The target is a bacterial NAD-dependent DNA ligase adenylation domain-containing protein.

Target sequence: MNELIRQKIRQYLVHSFLYYQLDESIISDQHYDEICFEVLQLMETDADAHLLPYHELVKTSLSDDASGFSIRKYPAEIISSAMHLLYQHNPVKSMSFDTFLSRFGYSLS

Starting nanobody binder, numbered sequentially: QLQLVESGGGLVQAGGSMRLSCAASRNVIGLIAGWHRQAPGKQRELVAKIYGDRTLYADSVKGRFTISRDNTKNTVYLQMNSLKVEDTAVYYCAAARIRTQEYYWGQGTQVTVSS

This is the structural model for those sequences.
């Protein structure tokens, strides 16, 4: 399984988490939909797609033009990646990452 | 807001060809467009989708059907070749903005493939 499809799956899950769980958006609607369509296309054309991490989560959430709206639980590594990405886009540079996380109900411990 | 109207359906013999058209009431360039179908007694299923230069097809129609669009006419097409009796269904045009969950459907057009 190539690294490109793994990257796209992570992008899909990260931006779904930010948008639907936190009401935060750092990419456009068009960019999100492009990621969704590319993931669907790559999973359809790759015979080993069923072996990917998170395959069932992605497949069921994207079926019939759905989005990550229906995803209730996210893998911890996805949440961590999403929070770091959002922190990097935070215009308030004096806030520590730990303080930033606590605003969303998360902690490093 | 967005209206989709299908045309081009009808009766065709097995092995024949047919082109469906979906006229949109406004520009759909930024939307995912597609065709779904529903056979009697079955659930609606994906046939094909198009977004930008990317396409996606159901396994049952790969190599036989081609989706395309003409953005100057706000129209989406489905070219159906080598038709089979199993392709008999009502065909629906669809458009979507996935992120905001905005979904638009046409009223459907009947395609009947006779043996």
């Amino acid at each position: 399984m190539n690294e490109l499809i793994r990257q796209k799956i992570r992008q899909y899950l990260v931006h779904s988490f930010l948008y639907y769980q936190l009401d935060e958006s750092i990419i456009s609607d068009q960019h999100y939909d492009e990621i969704c369509f590319e993931v669907l296309q790559l999973m359809e054309t790759d015979a080993d797609a069923h072996l990917l991490p998170y395959h069932e989560l992605v497949k069921t959430s994207l079926s019939d033009d759905a989005s990550g709206f229906s995803i209730r639980k996210y893998p911890a590594e996805i949440i961590s990646s999403a929070m770091h990405l959002l922190y990097q886009h935070n215009p308030v540079k004096s806030m520590s990452f730990d303080t930033f996380l606590s605003r969303f109900g998360y902690s490093l411990s | 807001q967005l209206q989709l109207v299908e045309s081009g359906g009808g009766l065709v013999q097995a092995g024949g060809s047919m082109r469906l058209s979906c006229a949109a009431s406004r520009n759909v360039i930024g939307l995912i467009a597609g065709w779904h179908r529903q056979a009697p007694g079955k659930q609606r299923e994906l046939v094909a989708k198009i977004y930008g230069d990317r396409t996606l097809y159901a396994d049952s129609v790969k190599g036989r059907f081609t989706i395309s669009r003409d953005n100057t006419k706000n129209t989406v097409y489905l070219q159906m070749n080598s038709l089979k009796v199993e392709d008999t269904a009502v065909y629906y045009c669809a458009a979507a903005r996935i992120r905001t969950q905005e979904y638009y459907w046409g009223q459907g057009t009947q395609v009947t493939v006779s043996s």

All structures and changes in binding described here are computational predictions, not measurements.

## Variant 1

What happens on mutating the binder's leucine 56 to isoleucine and alanine 96 to glutamine? The leucine grazes target Phe37 and Gln41, and the alanine grazes Asp33.

The variant ranks worse than the starting design, which remains the incumbent. No reliable pose emerges to show why.

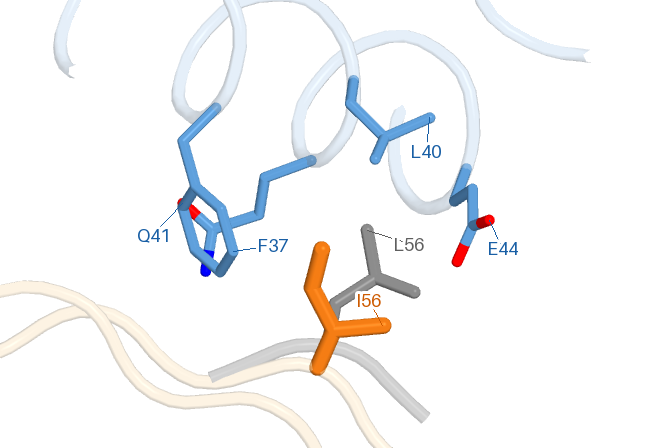
Leucine 56 to isoleucine near target Phe37 and Gln41, with the old side chain gray, the new one orange and the target's residues blue. Only one of the repeated predictions is pictured each time, with dashes for its possible hydrogen bonds; the discussion ignores those that don't recur across predictions.

## Variant 2

How about threonine 55 to asparagine, isoleucine 98 to histidine and glutamine 101 to valine? The threonine's backbone hydrogen-bonds to target Gln41, the isoleucine lies against Asp33, Cys36 and Ser67, and the glutamine meets Phe69.

These mutations are predicted to weaken binding greatly. The pose is uncertain, but polar histidine may suit the Cys36 patch poorly.

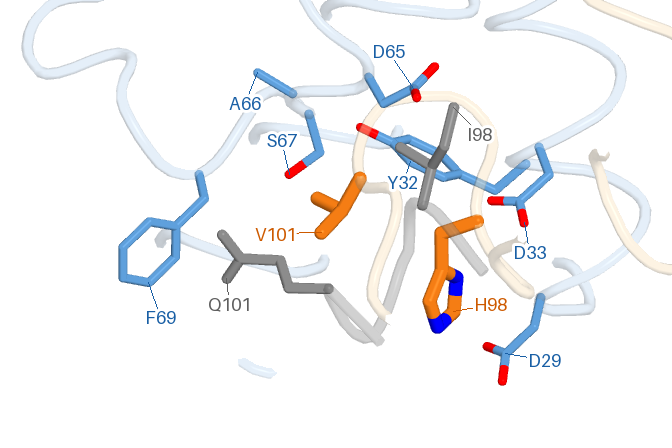
Isoleucine 98 to histidine and glutamine 101 to valine, overlaid on the earlier pose near target Asp33 and Phe69.

## Variant 3

What follows from isoleucine 50 to glutamate, tyrosine 51 to tryptophan and arginine 99 to aspartate? The isoleucine skims target Phe37, the tyrosine covers Asp33, Glu34 and Phe37, and the arginine forms a salt bridge with Asp29.

This combination ranks far worse and cannot be placed confidently. The acidic target surface may repel the added negative charges.

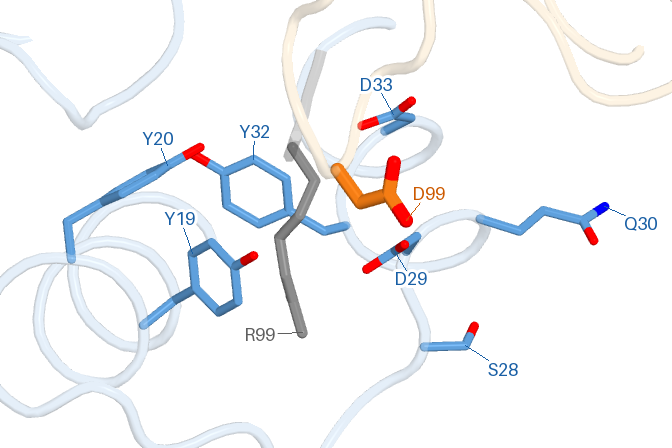
Arginine 99 to aspartate, overlaid on the earlier pose near target Asp29 and Asp33.

## Variant 4

How do glycine 30 to aspartate, isoleucine 98 to leucine and arginine 99 to leucine fare? The glycine has no steady contact. The isoleucine touches target Asp33, Cys36 and Ser67, while the arginine lies along Tyr19 and Tyr32 and pairs with Asp29.

The variant ranks far better and becomes the incumbent. Binder Asp30 reaches target Gln30, and binder Leu98 rests on target Asp33 and Ala66. The leucine at 99 gives up the salt bridge but keeps the tyrosine contacts and backbone hydrogen bonds to target Tyr20 and Asp33. This aromatic patch may prefer a nonpolar partner, though no mutation is isolated.

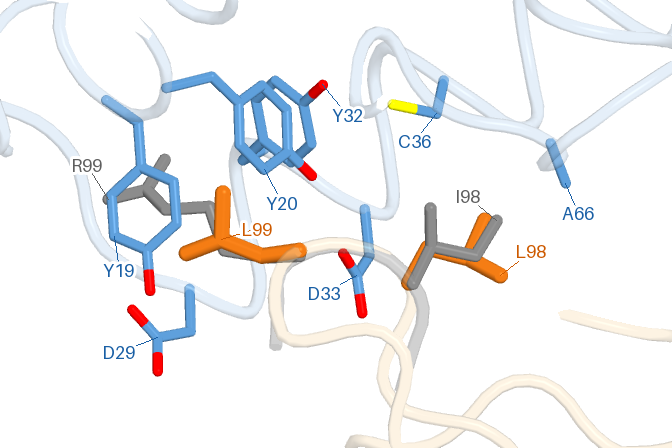
Arginine 99 to leucine and isoleucine 98 to leucine near target Tyr19, Tyr32 and Asp33.

## Variant 5

What comes of aspartate 30 to glycine, alanine 33 to valine and leucine 98 to isoleucine? The aspartate touches target Gln30 and the leucine touches Asp33 and Ala66, while the alanine has no steady target partner.

Predicted binding weakens sharply. The contact with target Gln30 fades, position 98 shifts toward target Cys36 and Ser67, and binder Gln101 loses hydrogen bonds, suggesting a less well seated CDR3 loop.

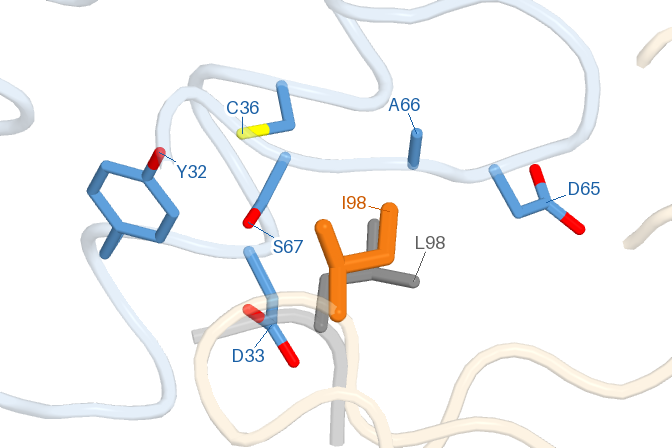
Leucine 98 to isoleucine near target Cys36, Ala66 and Ser67.

## Variant 6

What about aspartate 30 to phenylalanine with isoleucine 50 to valine? The aspartate meets target Gln30, and the isoleucine brushes Phe37.

The pair ranks far worse, without a dependable pose. A bulky ring may be a poor neighbour for polar target Gln30.

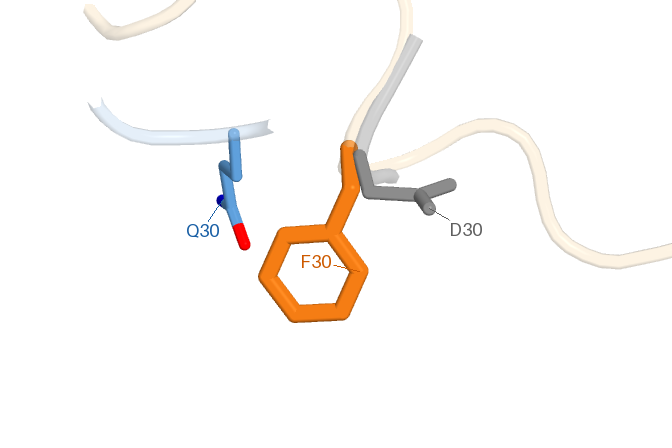
Aspartate 30 to phenylalanine, overlaid on the earlier pose beside target Gln30.

## Variant 7

Where do isoleucine 32 to methionine and leucine 56 to isoleucine lead? In the incumbent, the isoleucine touches target Phe37, and the leucine touches Leu40 and Glu44.

They are predicted to strengthen binding, and both carry forward. The methionine stays on target Phe37, while the new isoleucine contacts Phe37, Leu40 and Gln41, perhaps covering this largely hydrophobic patch better. Variant 1 shared that isoleucine, so the accompanying residues evidently matter.

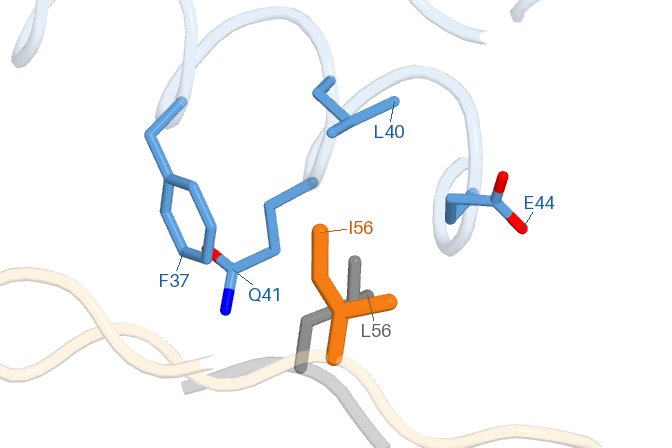
Leucine 56 to isoleucine near target Phe37, Leu40 and Gln41.

## Variant 8

What do leucine 98 to isoleucine and leucine 99 to arginine do? The first leucine contacts target Asp33 and Ala66, and the second contacts Tyr19, Asp29 and Tyr32.

Restoring these starting residues ranks far worse. The salt bridge to target Asp29 returns, but position 98 loses a backbone hydrogen bond to target Ser67. Shape may matter more here than charge pairing.

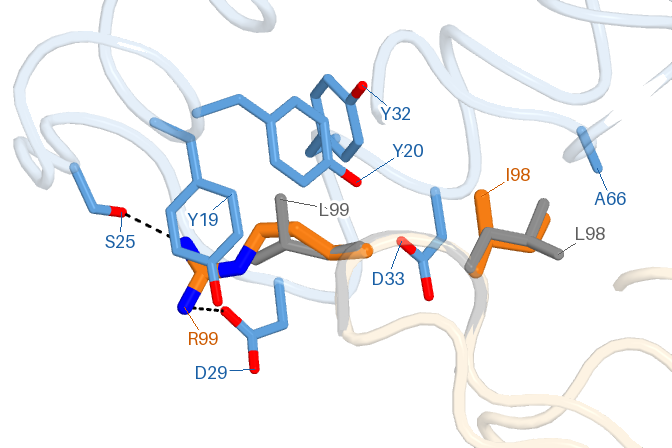
Leucine 99 to arginine and leucine 98 to isoleucine near target Asp29 and Asp33.

## Variant 9

How does the binder respond to leucine 31 to phenylalanine, arginine 54 to serine and tyrosine 103 to histidine? The leucine lacks steady target contact. The arginine touches target Phe37, pairs with Glu38 and hydrogen-bonds to Gln41, and the tyrosine grazes Asp65.

It ranks better, making this the incumbent. The serine retains only target Phe37, the histidine hydrogen-bonds to the backbone of target Asp65, and position 31 still has no steady partner. Binder Met32 and Lys49 also engage target Asp65, which may outweigh the salt bridges lost at binder positions 54 and 97.

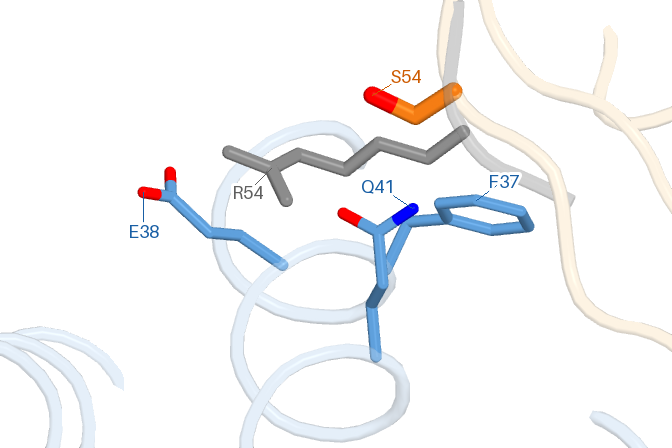
Arginine 54 to serine near target Phe37, Glu38 and Gln41.

## Variant 10

What results from isoleucine 50 to glutamine, leucine 98 to tyrosine and threonine 100 to serine? The leucine sits against target Asp33, Cys36 and Asp65, while the isoleucine skims Phe37 and the threonine Tyr19.

Binding is predicted to weaken greatly, and the pose is unresolved. Tyrosine may be too large for position 98.

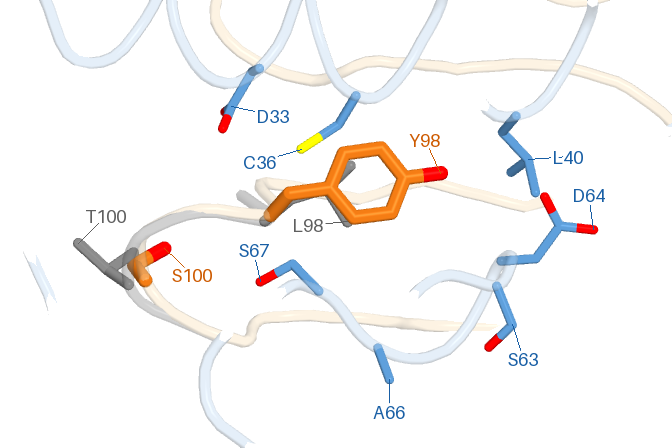
Leucine 98 to tyrosine and threonine 100 to serine near target Asp33 and Cys36.

## Variant 11

How about serine 54 to isoleucine, isoleucine 56 to tryptophan and arginine 97 to glycine? The serine and isoleucine share target Phe37, and the arginine brushes Asp33.

This variant ranks far worse, with no trustworthy placement. Tryptophan might crowd the target helix, or glycine might loosen CDR3.

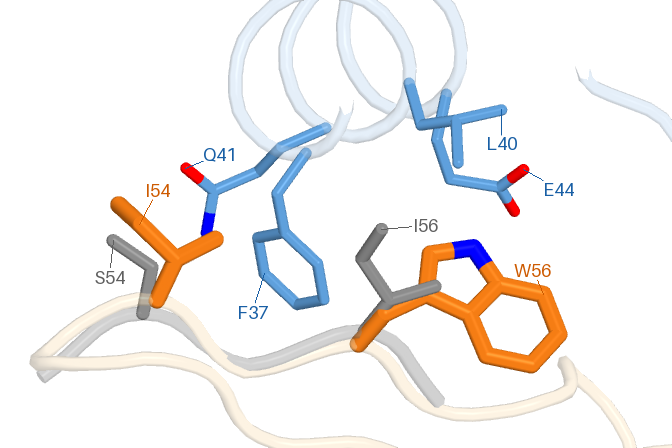
Serine 54 to isoleucine and isoleucine 56 to tryptophan, overlaid on the earlier pose near target Phe37 and Leu40.

## Variant 12

What follows serine 54 to threonine and leucine 99 to proline? The serine touches target Phe37, and the leucine's backbone hydrogen-bonds to Tyr20 and Asp33.

Much weaker binding is predicted. The pose is uncertain, but proline lacks an amide hydrogen and could disrupt that backbone bonding.

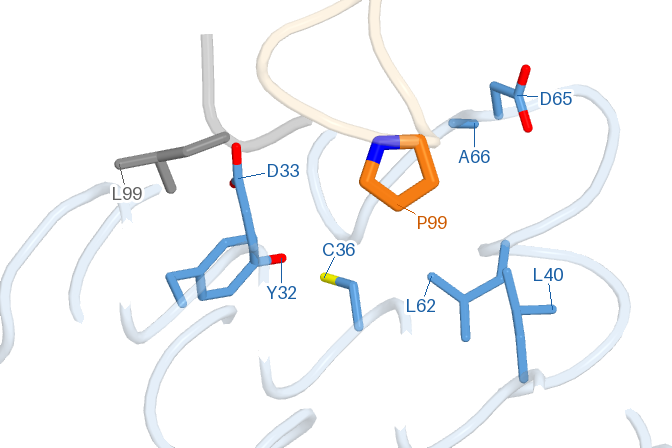
Leucine 99 to proline near target Tyr32 and Asp33.

## Variant 13

How do threonine 55 to leucine, leucine 99 to methionine and histidine 103 to tyrosine compare? The threonine's backbone bonds to target Gln41, the leucine contacts Tyr19, Tyr20, Asp29 and Tyr32, and the histidine meets Asp65.

Together they rank far worse. Their hydrogen bonds survive, but packing against target Tyr20, Asp65 and Gln30 diminishes, suggesting a looser fit.

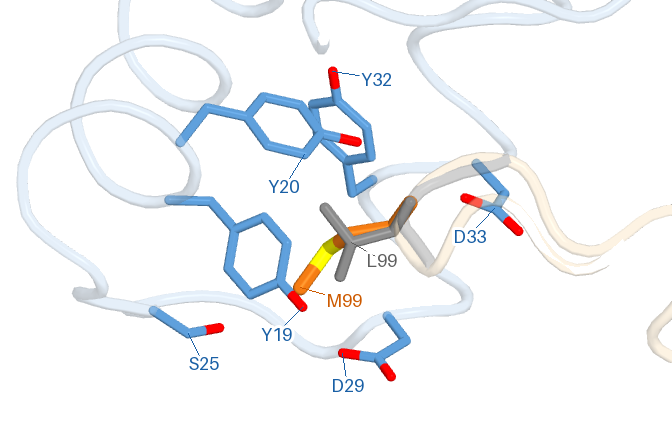
Leucine 99 to methionine near target Tyr19, Tyr20 and Tyr32.

## Variant 14

What about leucine 98 to methionine, leucine 99 to tyrosine and threonine 100 to isoleucine? The leucines' contacts include target Cys36 and Tyr20 respectively, while the threonine grazes Tyr19.

The set is predicted to weaken binding substantially. The tyrosine adds a hydrogen bond to target Ser25, but the methionine leaves Cys36 and Asp65, and binder Asp30 loses target Gln30. The new shapes may shift the loop.

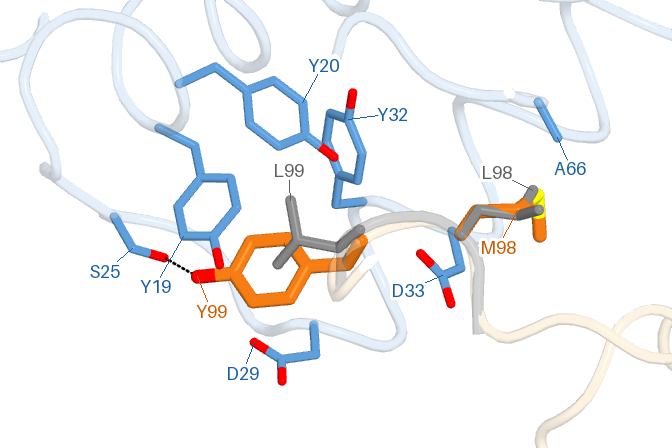
Leucine 99 to tyrosine and leucine 98 to methionine near target Tyr20, Ser25 and Asp33.

## Variant 15

Where do tyrosine 51 to histidine, leucine 99 to tryptophan and glutamine 101 to methionine lead? The tyrosine and glutamine hydrogen-bond to the target backbone at Gln30 and Asp65 respectively, and the leucine occupies the aromatic patch.

The result ranks far worse and has no convincing pose. Lost hydrogen bonds or tryptophan's bulk could be responsible.

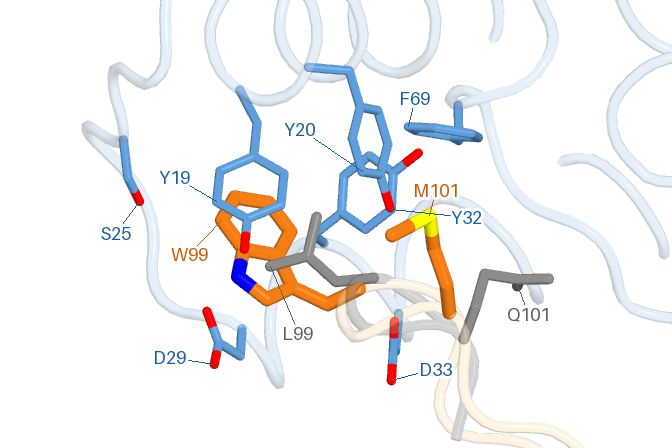
Leucine 99 to tryptophan and glutamine 101 to methionine near target Tyr19, Tyr32 and Phe69.

## Variant 16

What comes of methionine 32 to isoleucine, serine 54 to arginine and leucine 98 to isoleucine? The methionine and serine touch target Phe37, and the methionine and leucine touch Asp65.

Predicted binding weakens. Arginine regains its salt bridge with target Glu38, but neither isoleucine reaches Asp65, which may be the greater cost.

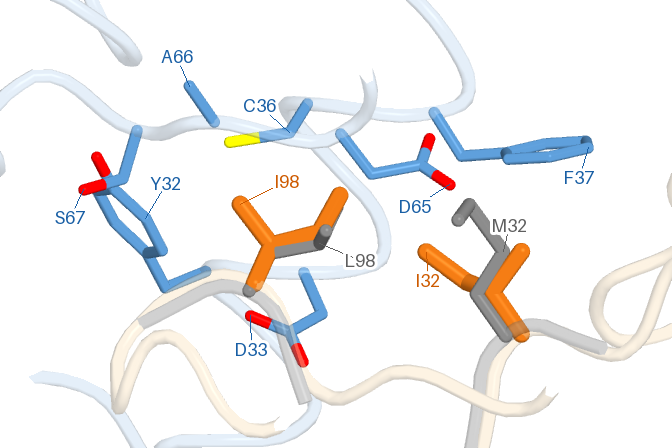
Leucine 98 to isoleucine and methionine 32 to isoleucine near target Phe37 and Asp65.

## Variant 17

How do isoleucine 50 to leucine and serine 54 to glycine fare? Both original residues touch target Phe37, the isoleucine only lightly.

The variant ranks far worse and yields no reliable pose. These modest contacts do not explain so large a drop.

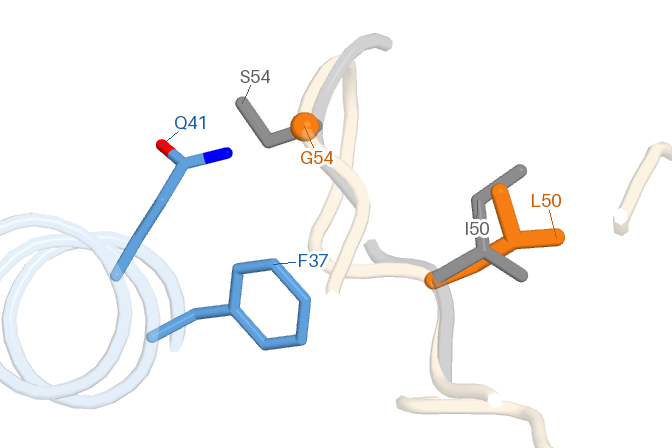
Serine 54 to glycine and isoleucine 50 to leucine, overlaid on the earlier pose near target Phe37 and Gln41.

## Variant 18

What happens with isoleucine 56 to leucine, leucine 98 to isoleucine and leucine 99 to arginine? The isoleucine covers target Phe37, Leu40 and Gln41, and both leucines make backbone hydrogen bonds to Asp33.

The mutations are predicted to weaken binding markedly. Arginine pairs with target Asp29, but position 56 slips off target Phe37 and position 98 loses its backbone bonds. Again, a salt bridge apparently cannot replace close fit.

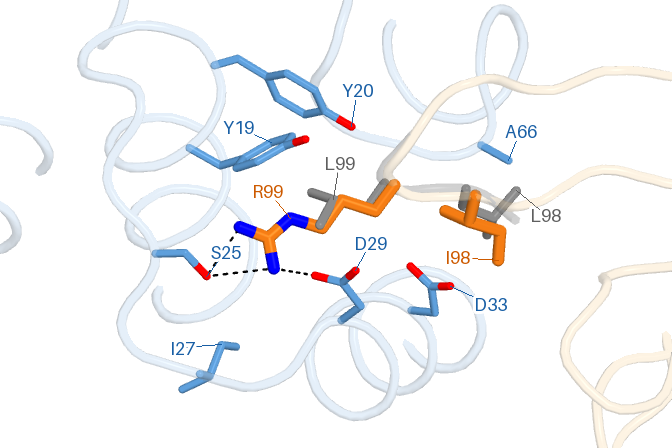
Leucine 99 to arginine and leucine 98 to isoleucine near target Tyr20, Asp29 and Asp33.

## Variant 19

What results from serine 54 to threonine, isoleucine 56 to glycine and arginine 97 to threonine? The serine meets target Phe37, the isoleucine spans Phe37, Leu40 and Gln41, and the arginine skims Asp33.

This ranks far worse. The threonines keep their predecessors' contacts, but glycine only brushes target Gln41, and the binder's hold on target Asp65 loosens. Uncovering the hydrophobic patch probably contributes.

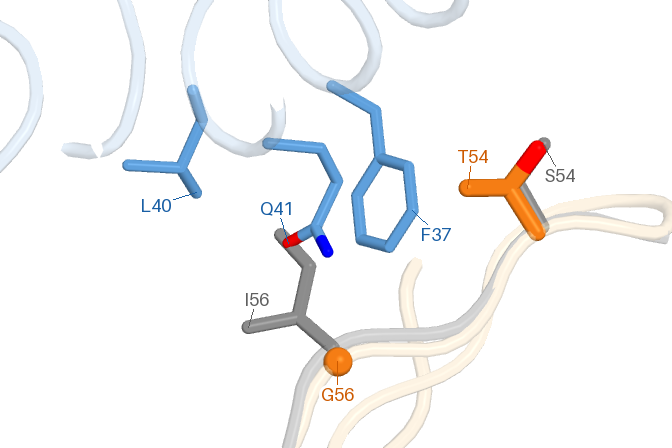
Isoleucine 56 to glycine and serine 54 to threonine near target Phe37, Leu40 and Gln41.

## What the predictions favor

The best design overall is variant 9, which includes the mutations of variants 4 and 7 and ranks far better than the start.

Final sequence: QLQLVESGGGLVQAGGSMRLSCAASRNVIDFMAGWHRQAPGKQRELVAKIYGDSTIYADSVKGRFTISRDNTKNTVYLQMNSLKVEDTAVYYCAAARLLTQEHYWGQGTQVTVSS

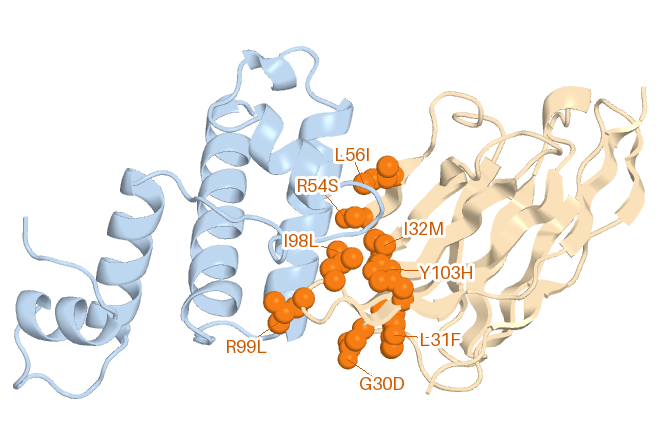
The final complex, with the target pale blue, the binder pale orange and side chains that differ from the start as orange spheres.

Because mutations always came in groups, preferences at single positions are inferences. In CDR3, the predictions favor leucines at 98 and 99, whose backbones bond to target Asp33 while their side chains meet Cys36 and the patch formed by Tyr19, Tyr20 and Tyr32.

Around target Phe37, they favor hydrophobic binder Met32 and Ile56, aromatic Tyr51 and small Ser54. Polar groups complete the interface: binder Lys49, Gln101 and His103 engage target Asp65, and binder Asp30 hydrogen-bonds to target Gln30.

The predictions argue against trading this fit for arginine salt bridges at binder positions 54 or 99. They also disfavor variants with rings at 98 or 99, aspartate or methionine at 99, or either glycine or tryptophan at 56. Binder Ile50 seems best left alone despite its slight contact, since every variant that changes it ranks far worse.